# Nanobody mutants against DNA-directed RNA polymerase subunit M from Acidianus

Target, DNA-directed RNA polymerase subunit M (possibly one domain of it): MTNKKEKRTAIITQSDFLYGICVFRGQFLEHLFLDKNKDKLINSFKTSSIYNEVNTFDEDPLLKSICQNILDKLSQKINKIKS

Starting nanobody, the first template: QVQLVESGGGPVEAGGSLRLSCAASGRTSRVKSMAWFRQAPGKEREFLSVLRWIDGATSIADSVKGRFTMSRDPAKITVYLQMNGLKPEDTAVYYCAATSINIYGYYEDPELYDDWGQGTQVTVSS

The predicted pose of the binder on its target:
């Protein structure tokens, strides 16, 4: 009757100056937290309602690769715009 | 795929107001954030505002803060851009964009948005 919810996995990564937390539902990226300051990033995530919904903090190689690629693209674009 | 249709553009006198609409259709259950951008001839696409559906939170670019306001229709996947105090430099094509990601910070990057409307022209005469 009630289906089990898909697990939410948080991946924390960095590309150059940019820190990110990707929150996946299964393999689908659902939430993306970004900041240049790691402490501010973590605080934003922990004070959000999303933190309470995360089931695991696993280092899934696929999810880490997806998250890393997103941050690599964003940090490159931000550097280009700001420089 | 999500289809986005902007409307409400047109000519307007300086100091005037316009309200743009963007209606989403198709796989709208996948829409998590919607944004407004604009592009004037010979210029780069400029971020204006974003709305996150999960909590209704909005952010607006400093360049239009106080004049532009983003809102939504709670009954359907539709967002609005209320533009007040329009100036000739607001003349541009205005684009609606959508993504399947709830974004927190750095939402100005067009690469974060999966689907785009064809745009609606706003022309502000002096």
């Amino acid at each position: 009757m009630t289906n089990k919810k898909e697990k939410r996995t948080a991946i924390i990564t960095q590309s150059d100056f940019l820190y990110g937390i990707c929150v996946f539902r299964g393999q689908f990226l659902e939430h993306l937290f970004l900041d240049k300051n790691k402490d501010k990033l973590i605080n934003s995530f922990k004070t959000s309602s999303i933190y309470n919904e995360v089931n695991t903090f696993d280092e899934d190689p696929l999810l880490k690769s997806i998250c890393q690629n997103i941050l690599d693209k964003l940090s490159q674009k931000i550097n280009k715009i700001k420089s | 795929q999500v289809q986005l249709v902007e409307s409400g553009g047109g000519p307007v006198e300086a100091g005037g107001s316009l309200r743009l609409s963007c209606a989403a259709s198709g796989r709208t259950s996948r829409v998590k954030s919607m944004a407004w951008f604009r592009q004037a001839p010979g210029k780069e696409r400029e971020f204006l505002s974003v709305l996150r559906w999960i909590d209704g939170a909005t952010s607006i670019a400093d360049s239009v803060k106080g004049r532009f306001t983003m809102s939504r229709d709670p009954a359907k996947i539709t967002v609005y851009l209320q533009m007040n105090g329009l100036k000739p430099e607001d003349t541009a094509v205005y684009y609606c964009a959508a993504t399947s990601i709830n974004i927190y910070g750095y939402y100005e990057d067009p690469e974060l948005y999966d689907d785009w409307g064809q745009g609606t022209q706003v022309t502000v005469s002096s």

Structures and binding effects alike were computed, with binding judged by a model's interface score; nothing here was measured.

## N102S + E111I

Both substitutions fell in CDR3 (residues are numbered sequentially along each chain). N102 paired through its backbone with E30 and L32 on a target strand, while its side chain hydrogen-bonded to the backbone of E30 and lay against H31. E111 formed a salt bridge with K77 on a target helix. The double mutant was superior to the starting design by the score and became the template. S102 kept the backbone pairing and the H31 contact but lost the side-chain hydrogen bond. I111 gave up the salt bridge and rested on L74 and K77, and the binder's I101 also reached L32. The new hydrophobic contact with L74 may have helped, but the two substitutions were not separated.

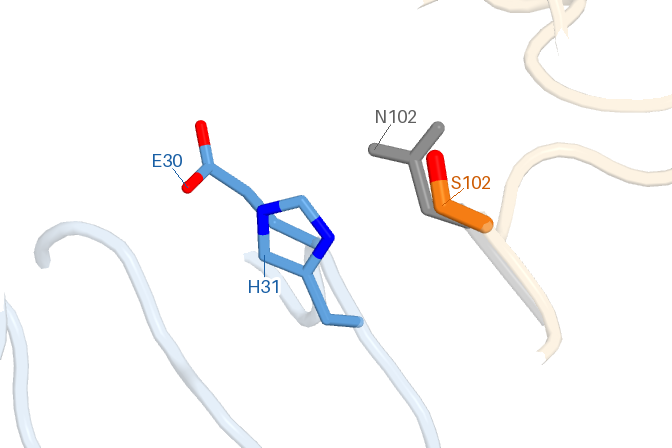
Close-up of N102S with the target's E30 and H31 in blue, the old side chain in gray and the new one in orange. Each close-up shows one of several predicted models, with close polar atoms joined by dashes; the text follows the consensus of the predictions, so the two can differ.

## I54Q

I54, in CDR2, made only marginal contact with the target's H31. The substitution replaced a hydrophobic side chain with a polar one of roughly similar size. By the score, this mutant was inferior, and the template stayed as it was. Q54 had no lasting contact with the target. Elsewhere, the binder's Y104 picked up I50, while I101 lost L32. The likely cost was hydrophobic contact at the edge of the interface, though the changes are small.

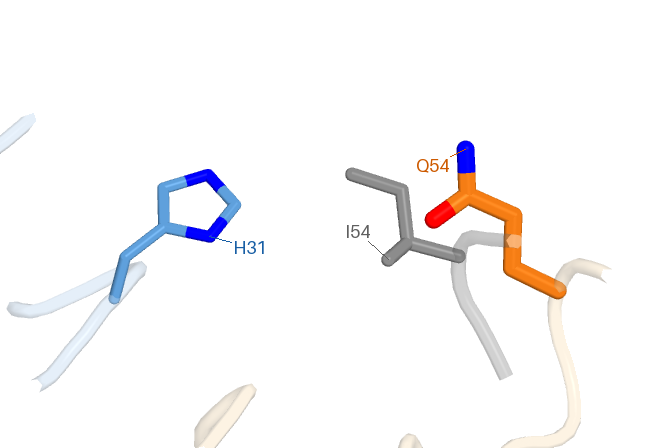
Close-up of I54Q beside the target's H31.

## Y106M

In the template, Y106 of CDR3 lay against L34 and K36 at the end of the target strand and I78 on the helix. Methionine is also largely hydrophobic, but it is flexible and has no ring. The mutant proved inferior by the score and was not carried forward. M106 still contacted L34 and K36 and added L18 and D35, but it lost I78. The aromatic ring may therefore matter here, since the contacts as a whole were rearranged rather than stripped away.

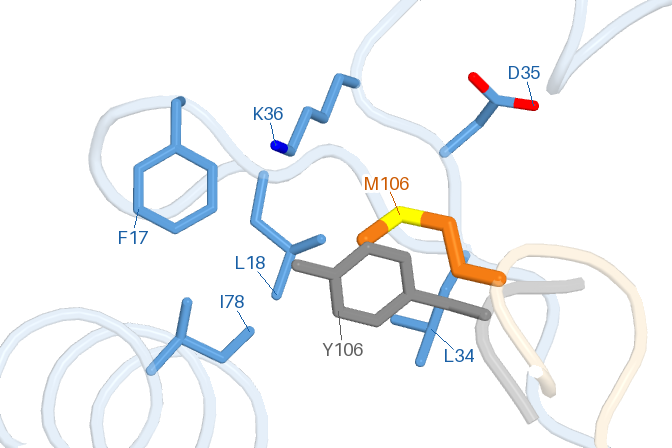
Close-up of Y106M with the target's F17, L18, L34, D35, K36 and I78.

## I103A

I103, in the middle of CDR3, only grazed the target's L32. Alanine cut this branched side chain down to a single methyl group. The result was inferior to the template by the score, so I103 was kept. A103 no longer held any steady contact, and the neighbouring Y104 lost both its hydrogen bond to H31 and its packing against it. The smaller side chain probably gave up useful hydrophobic surface; the contacts do not show why Y104 changed as well.

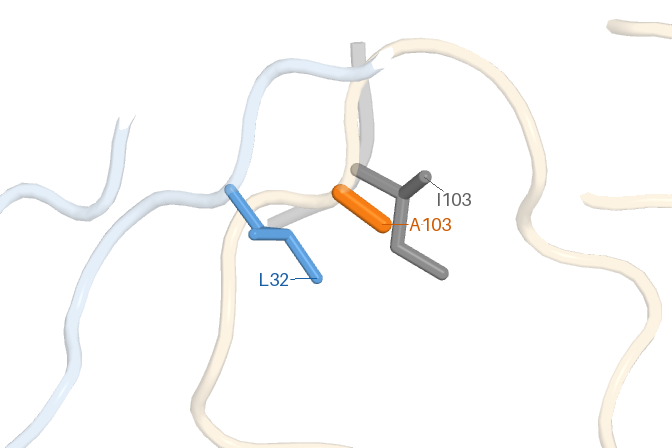
Close-up of I103A beside the target's L32.

## I103W + G105D

This mutant changed two CDR3 positions on either side of Y104. I103 touched L32 lightly, and G105 did the same with L34. One substitution brought in a large aromatic side chain; the other put a negative charge where there had been no side chain at all. By the score, the pair was far inferior, and the template was retained. The model did not settle on a reliable placement for the mutant, so its contacts cannot be read. Added bulk and added charge are both plausible causes, and this mutant cannot tell them apart.

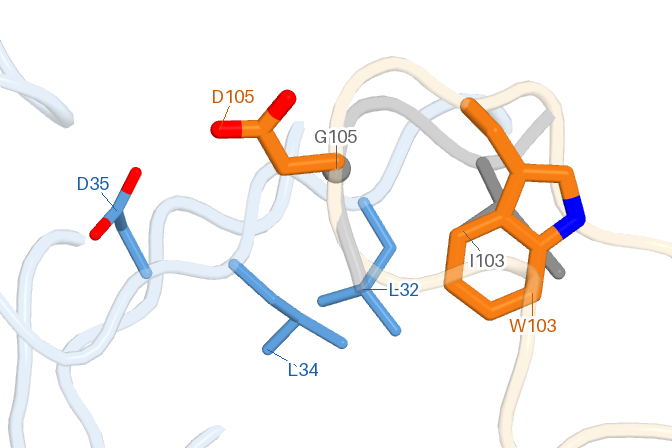
Close-up of I103W and G105D, laid onto the earlier design's pose, with the target's L32, L34 and D35.

## Y106R

Here the same Y106, in contact with L34, K36 and I78, was exchanged for arginine, which is long and positively charged. The template was far superior to this mutant by the score and remained in place. No trustworthy arrangement of the complex emerged, so there are no new contacts to compare. A likely problem is charge: arginine is a poor match for hydrophobic L34 and I78, and it carries the same charge as K36.

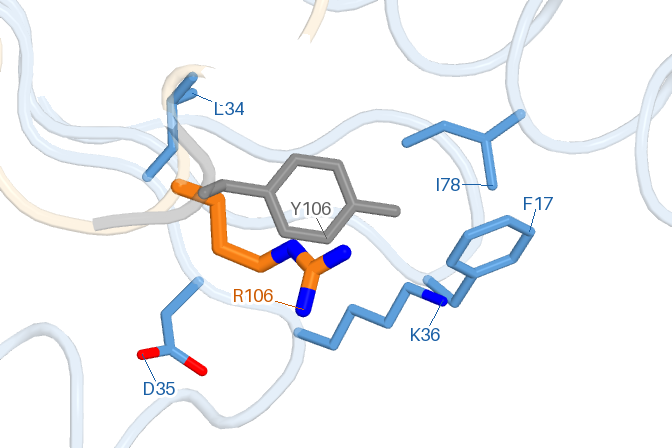
Close-up of Y106R with the target's F17, L34, D35, K36 and I78.

## S102L

S102, introduced with the first template change, paired through its backbone with E30 and L32 and sat against H31. Leucine replaced its small polar side chain with a larger, hydrophobic one. The mutant was far inferior by the score and was dropped. Its predicted position on the target was too uncertain to interpret. A hydrophobic side chain probably suits the polar surroundings of E30 and H31 poorly.

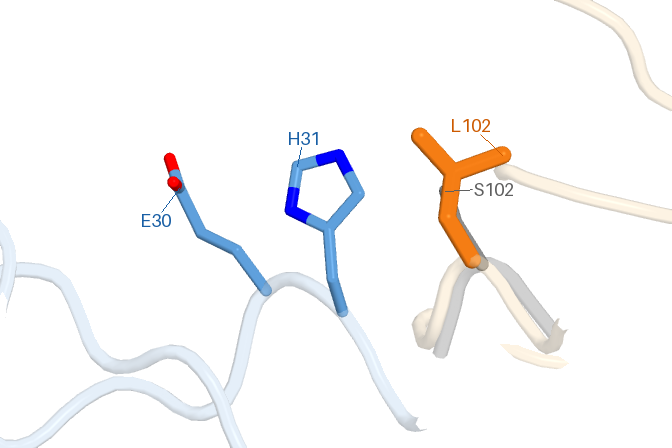
Close-up of S102L with the target's E30 and H31.

## D109L

D109 lies in the later part of CDR3, facing the target helix. In the starting design it formed a salt bridge with K77, but in the current template it merely brushed I78. Leucine exchanged the negative charge for a hydrophobic side chain. This mutant was far superior by the score and became the new template. L109 now rested firmly against I78. The likely reason is a better match of character, with a hydrophobic side chain meeting a hydrophobic helix residue.

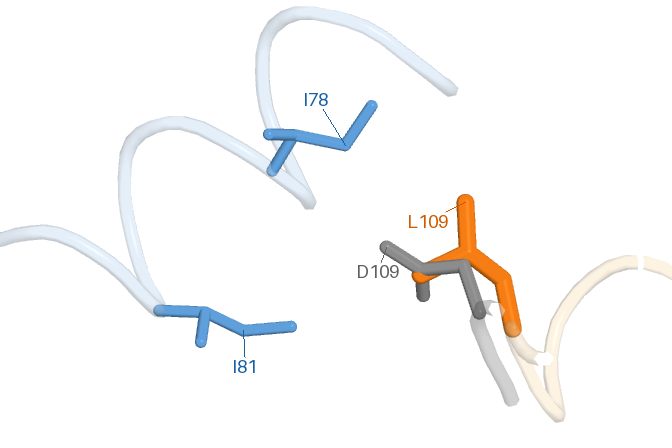
Close-up of D109L with the target's I78 and I81.

## G105T

G105 had only slight contact with the target's L34. Threonine added a branched side chain able to hydrogen-bond. Even so, the mutant was far inferior by the score, and G105 stayed. The T105 side chain did form a hydrogen bond to the backbone of L34. In its neighbourhood, however, Y104 lost its own backbone hydrogen bond with L34, and Y106 lost D35 and K36. The added side chain probably crowded a tight part of the loop, costing more than the new bond supplied.

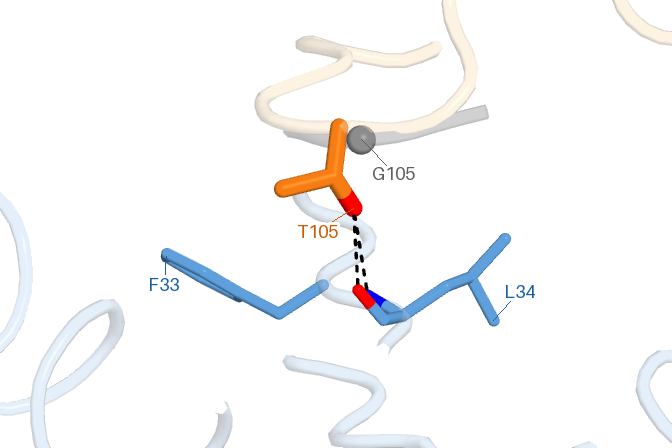
Close-up of G105T with the target's F33 and L34.

## L112S

L112, near the end of CDR3, packed against L74 on the target helix. Serine is smaller and polar. By the score, the mutant was far inferior, leaving the template unchanged. S112 made no lasting contact with the target. Two losses appeared further away: Y104 no longer hydrogen-bonded to H31, and Y106 came off K36. The simplest explanation is the loss of a hydrophobic partner for L74.

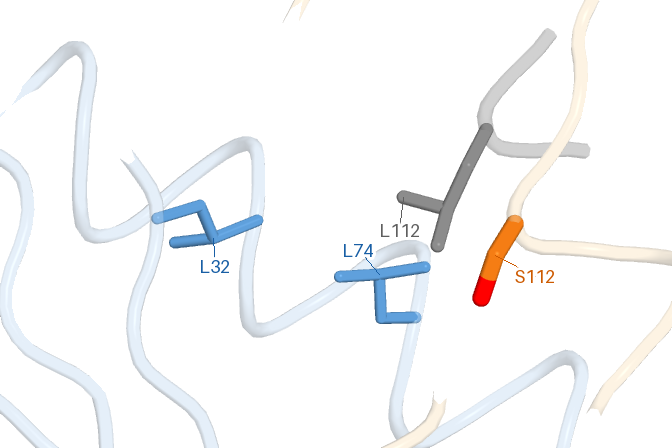
Close-up of L112S with the target's L32 and L74.

## I54R

This mutant returned to CDR2, where I54 made slight contact with H31 and I50 of the target. Arginine introduced length and a positive charge. It came out level with the template by the score, and the template was kept. R54 lay against H31 and I50, hydrogen-bonded to S49 and formed a salt bridge with the target's E53. Y104 gained I50 but lost its hydrogen bond and packing with H31. The new polar contacts may simply have been offset by the losses at Y104.

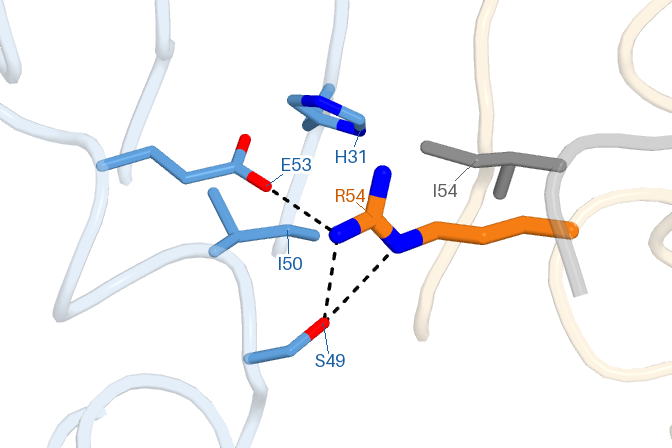
Close-up of I54R with the target's H31, S49, I50 and E53.

## P110D

P110, between L109 and I111 in CDR3, had no steady contact with the target. Aspartate supplied a negative charge in its place. The mutant was superior by the score, and D110 was carried forward in a new template. D110 formed a salt bridge with K77, and the adjacent I111 now also packed against L74. Attraction between opposite charges is the likely source of the predicted gain.

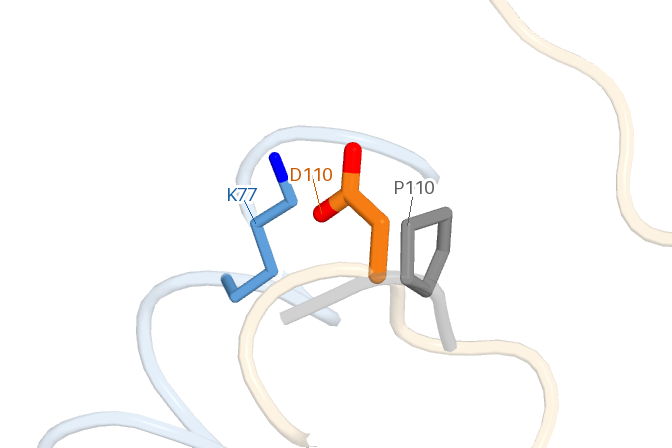
Close-up of P110D beside the target's K77.

## L109F

In the updated template, L109 packed against L74 and I78 on the target helix. Phenylalanine kept the hydrophobic character but brought a bulkier, flat ring. This mutant was inferior by the score, so L109 remained. F109 held on to L74 and I78 and added K77, while I111 exchanged K77 for K73. The contacts do not clearly explain the result; the larger ring may fit less comfortably beside I111.

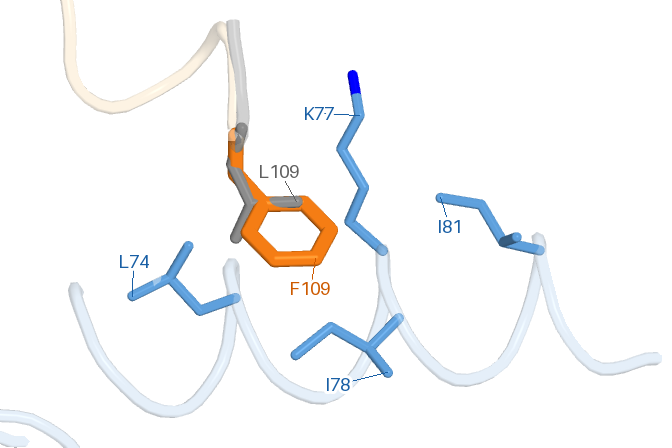
Close-up of L109F with the target's L74, K77, I78 and I81.

## Y104R + D110S

Y104 sat at the centre of CDR3. Its backbone paired with L32 and L34, and its side chain packed on H31 and F33 and hydrogen-bonded to H31. D110 held its salt bridge with K77. The double mutant was far inferior by the score, and neither substitution was kept. R104 retained the backbone pairing and F33 but lost H31, while S110 lost K77. I101, Y106 and I111 also dropped contacts with L32, D35 and L74, respectively. Loss of the aromatic ring and loss of the negative charge could each have contributed; the mutant does not divide the blame.

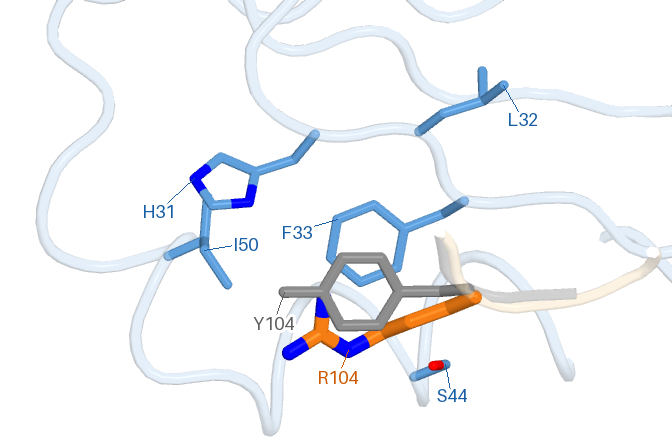
Close-up of Y104R with the target's H31, L32, F33, S44 and I50.

## Y106V + D110S

Y106 now packed across L18, L34, D35, K36 and I78, and D110 was bound to K77 by a salt bridge. Valine is much smaller than tyrosine, and serine is uncharged. Together the substitutions gave a mutant far inferior to the template by the score, and the template stood. V106 gained a backbone hydrogen bond with L34 but packed on that residue alone. S110 only skimmed K77, and I111 came away from L74. The smaller side chain and the missing charge are both likely contributors, in unknown proportion.

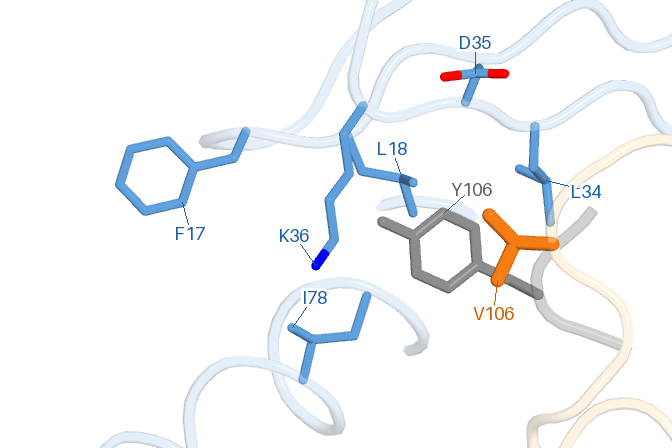
Close-up of Y106V with the target's F17, L18, L34, D35, K36 and I78.

## Y104M

This single substitution tested Y104 without any other change. The tyrosine contacted H31 and F33 through its side chain and L32 and L34 through its backbone. With methionine, the mutant was far inferior by the score, and Y104 was retained. M104 preserved the backbone pairing and the F33 contact, but both interactions with H31 disappeared, and I101 lost L32. Methionine's lack of an aromatic ring is the likely weakness.

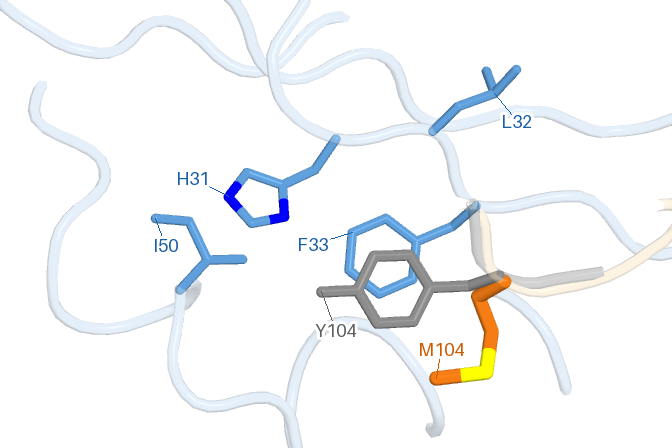
Close-up of Y104M with the target's H31, L32, F33 and I50.

## Y104F

Phenylalanine kept the ring of Y104 and removed only its hydroxyl group, which rules out the tyrosine's side-chain hydrogen bond to H31. The score put this mutant on a par with the template, which was left unchanged. F104 kept its backbone pairing and F33, lost its packing on H31 and gained I50. S102 formed a hydrogen bond to H31 instead. The aromatic ring therefore seems to matter more here than the hydroxyl group.

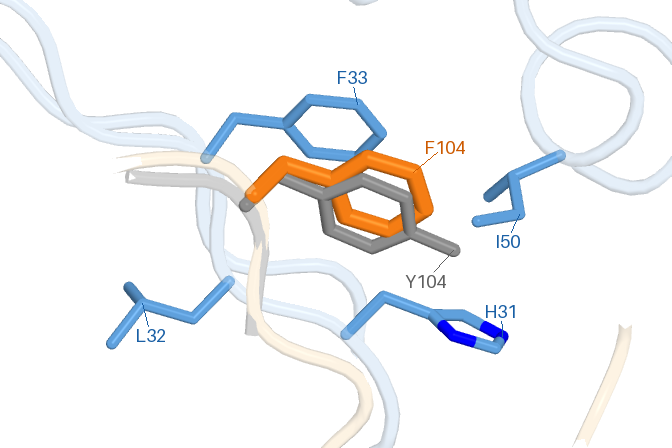
Close-up of Y104F with the target's H31, L32, F33 and I50.

## R30V + Y104S

R30, in CDR1, had only a faint contact with the target's F28, whereas Y104 made the central contacts already described. Valine removed a positive charge, and serine removed an aromatic ring. The mutant was far inferior by the score, so both original residues stayed. V30 had no steady contact. S104 kept the backbone pairing and F33 but lost H31; S102 gained a hydrogen bond to H31, and I101 lost L32. The missing ring is a likely factor, although the change at R30 was not tested separately.

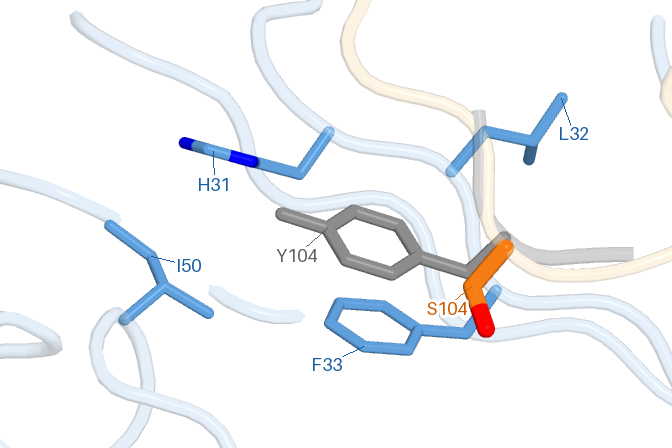
Close-up of Y104S with the target's H31, L32, F33 and I50.

## S102R

S102 was still paired through its backbone with E30 and L32 and resting against H31. Arginine brought a much longer, positively charged side chain. The mutant was inferior by the score, and S102 was kept. R102 preserved all of these contacts, and the only listed loss was I101's packing on L32. That leaves the result largely unexplained, though the extra bulk may have been unwelcome.

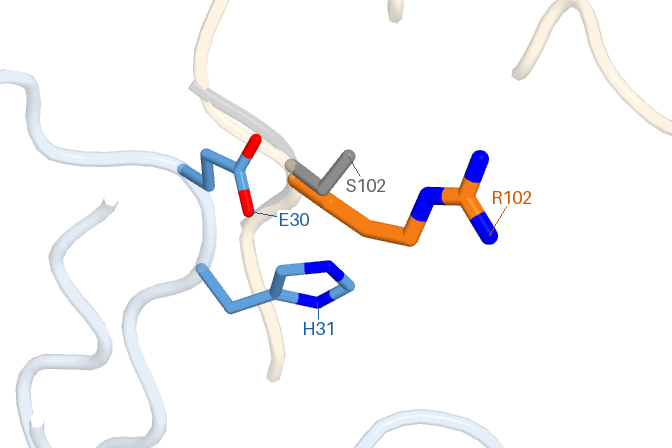
Close-up of S102R with the target's E30 and H31.

## The final template

The best design overall carried N102S, D109L, P110D and E111I. It was far superior to the starting nanobody by the score, and its interface was predicted with confidence.

Final nanobody: QVQLVESGGGPVEAGGSLRLSCAASGRTSRVKSMAWFRQAPGKEREFLSVLRWIDGATSIADSVKGRFTMSRDPAKITVYLQMNGLKPEDTAVYYCAATSISIYGYYELDILYDDWGQGTQVTVSS

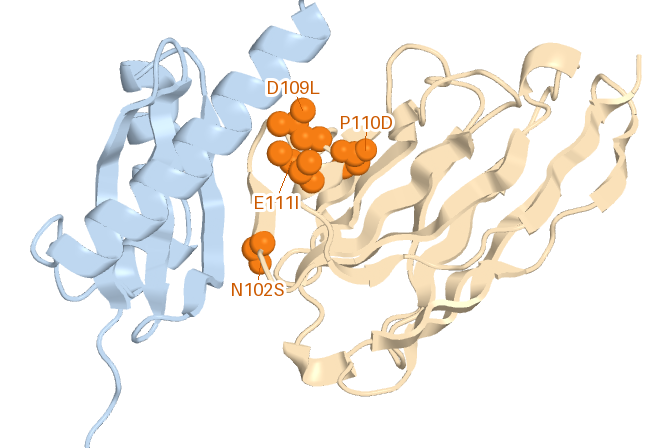
The whole final complex, with the target in pale blue, the binder in pale orange and the side chains that differ from the start as orange spheres.

## What this target wants from a binder

The predictions favor a CDR3 that does two jobs: pairing with the target strand from E30 to L34, and covering the helix around L74, K77 and I78.

On the strand side, position 104 favors an aromatic side chain. Phenylalanine matched tyrosine, while methionine was far inferior. Position 106 also favors tyrosine, which spans L34, K36 and I78; methionine and arginine both fell short. At position 102, a small polar residue looks safest, since leucine and arginine were both inferior to serine, but serine's own advantage over asparagine was never isolated from E111I. Glycine is favored at 105, where threonine disturbed the neighbouring contacts. Isoleucine at 103 was better than alanine; tryptophan there was tried only alongside G105D.

On the helix side, leucine is favored at 109 over both aspartate and phenylalanine, and at 112 over serine. A negative charge at 110 suits K77, as the gain over proline suggests; serine there was tried only in double mutants. Isoleucine at 111 is compatible with this surface, but its separate contribution is unknown.

CDR2 appears more tolerant at position 54, where arginine equalled isoleucine but glutamine did not. The main things to avoid are losing the ring at 104 or 106, adding a side chain at 105, and placing polar groups where L74 and I78 need hydrophobic partners.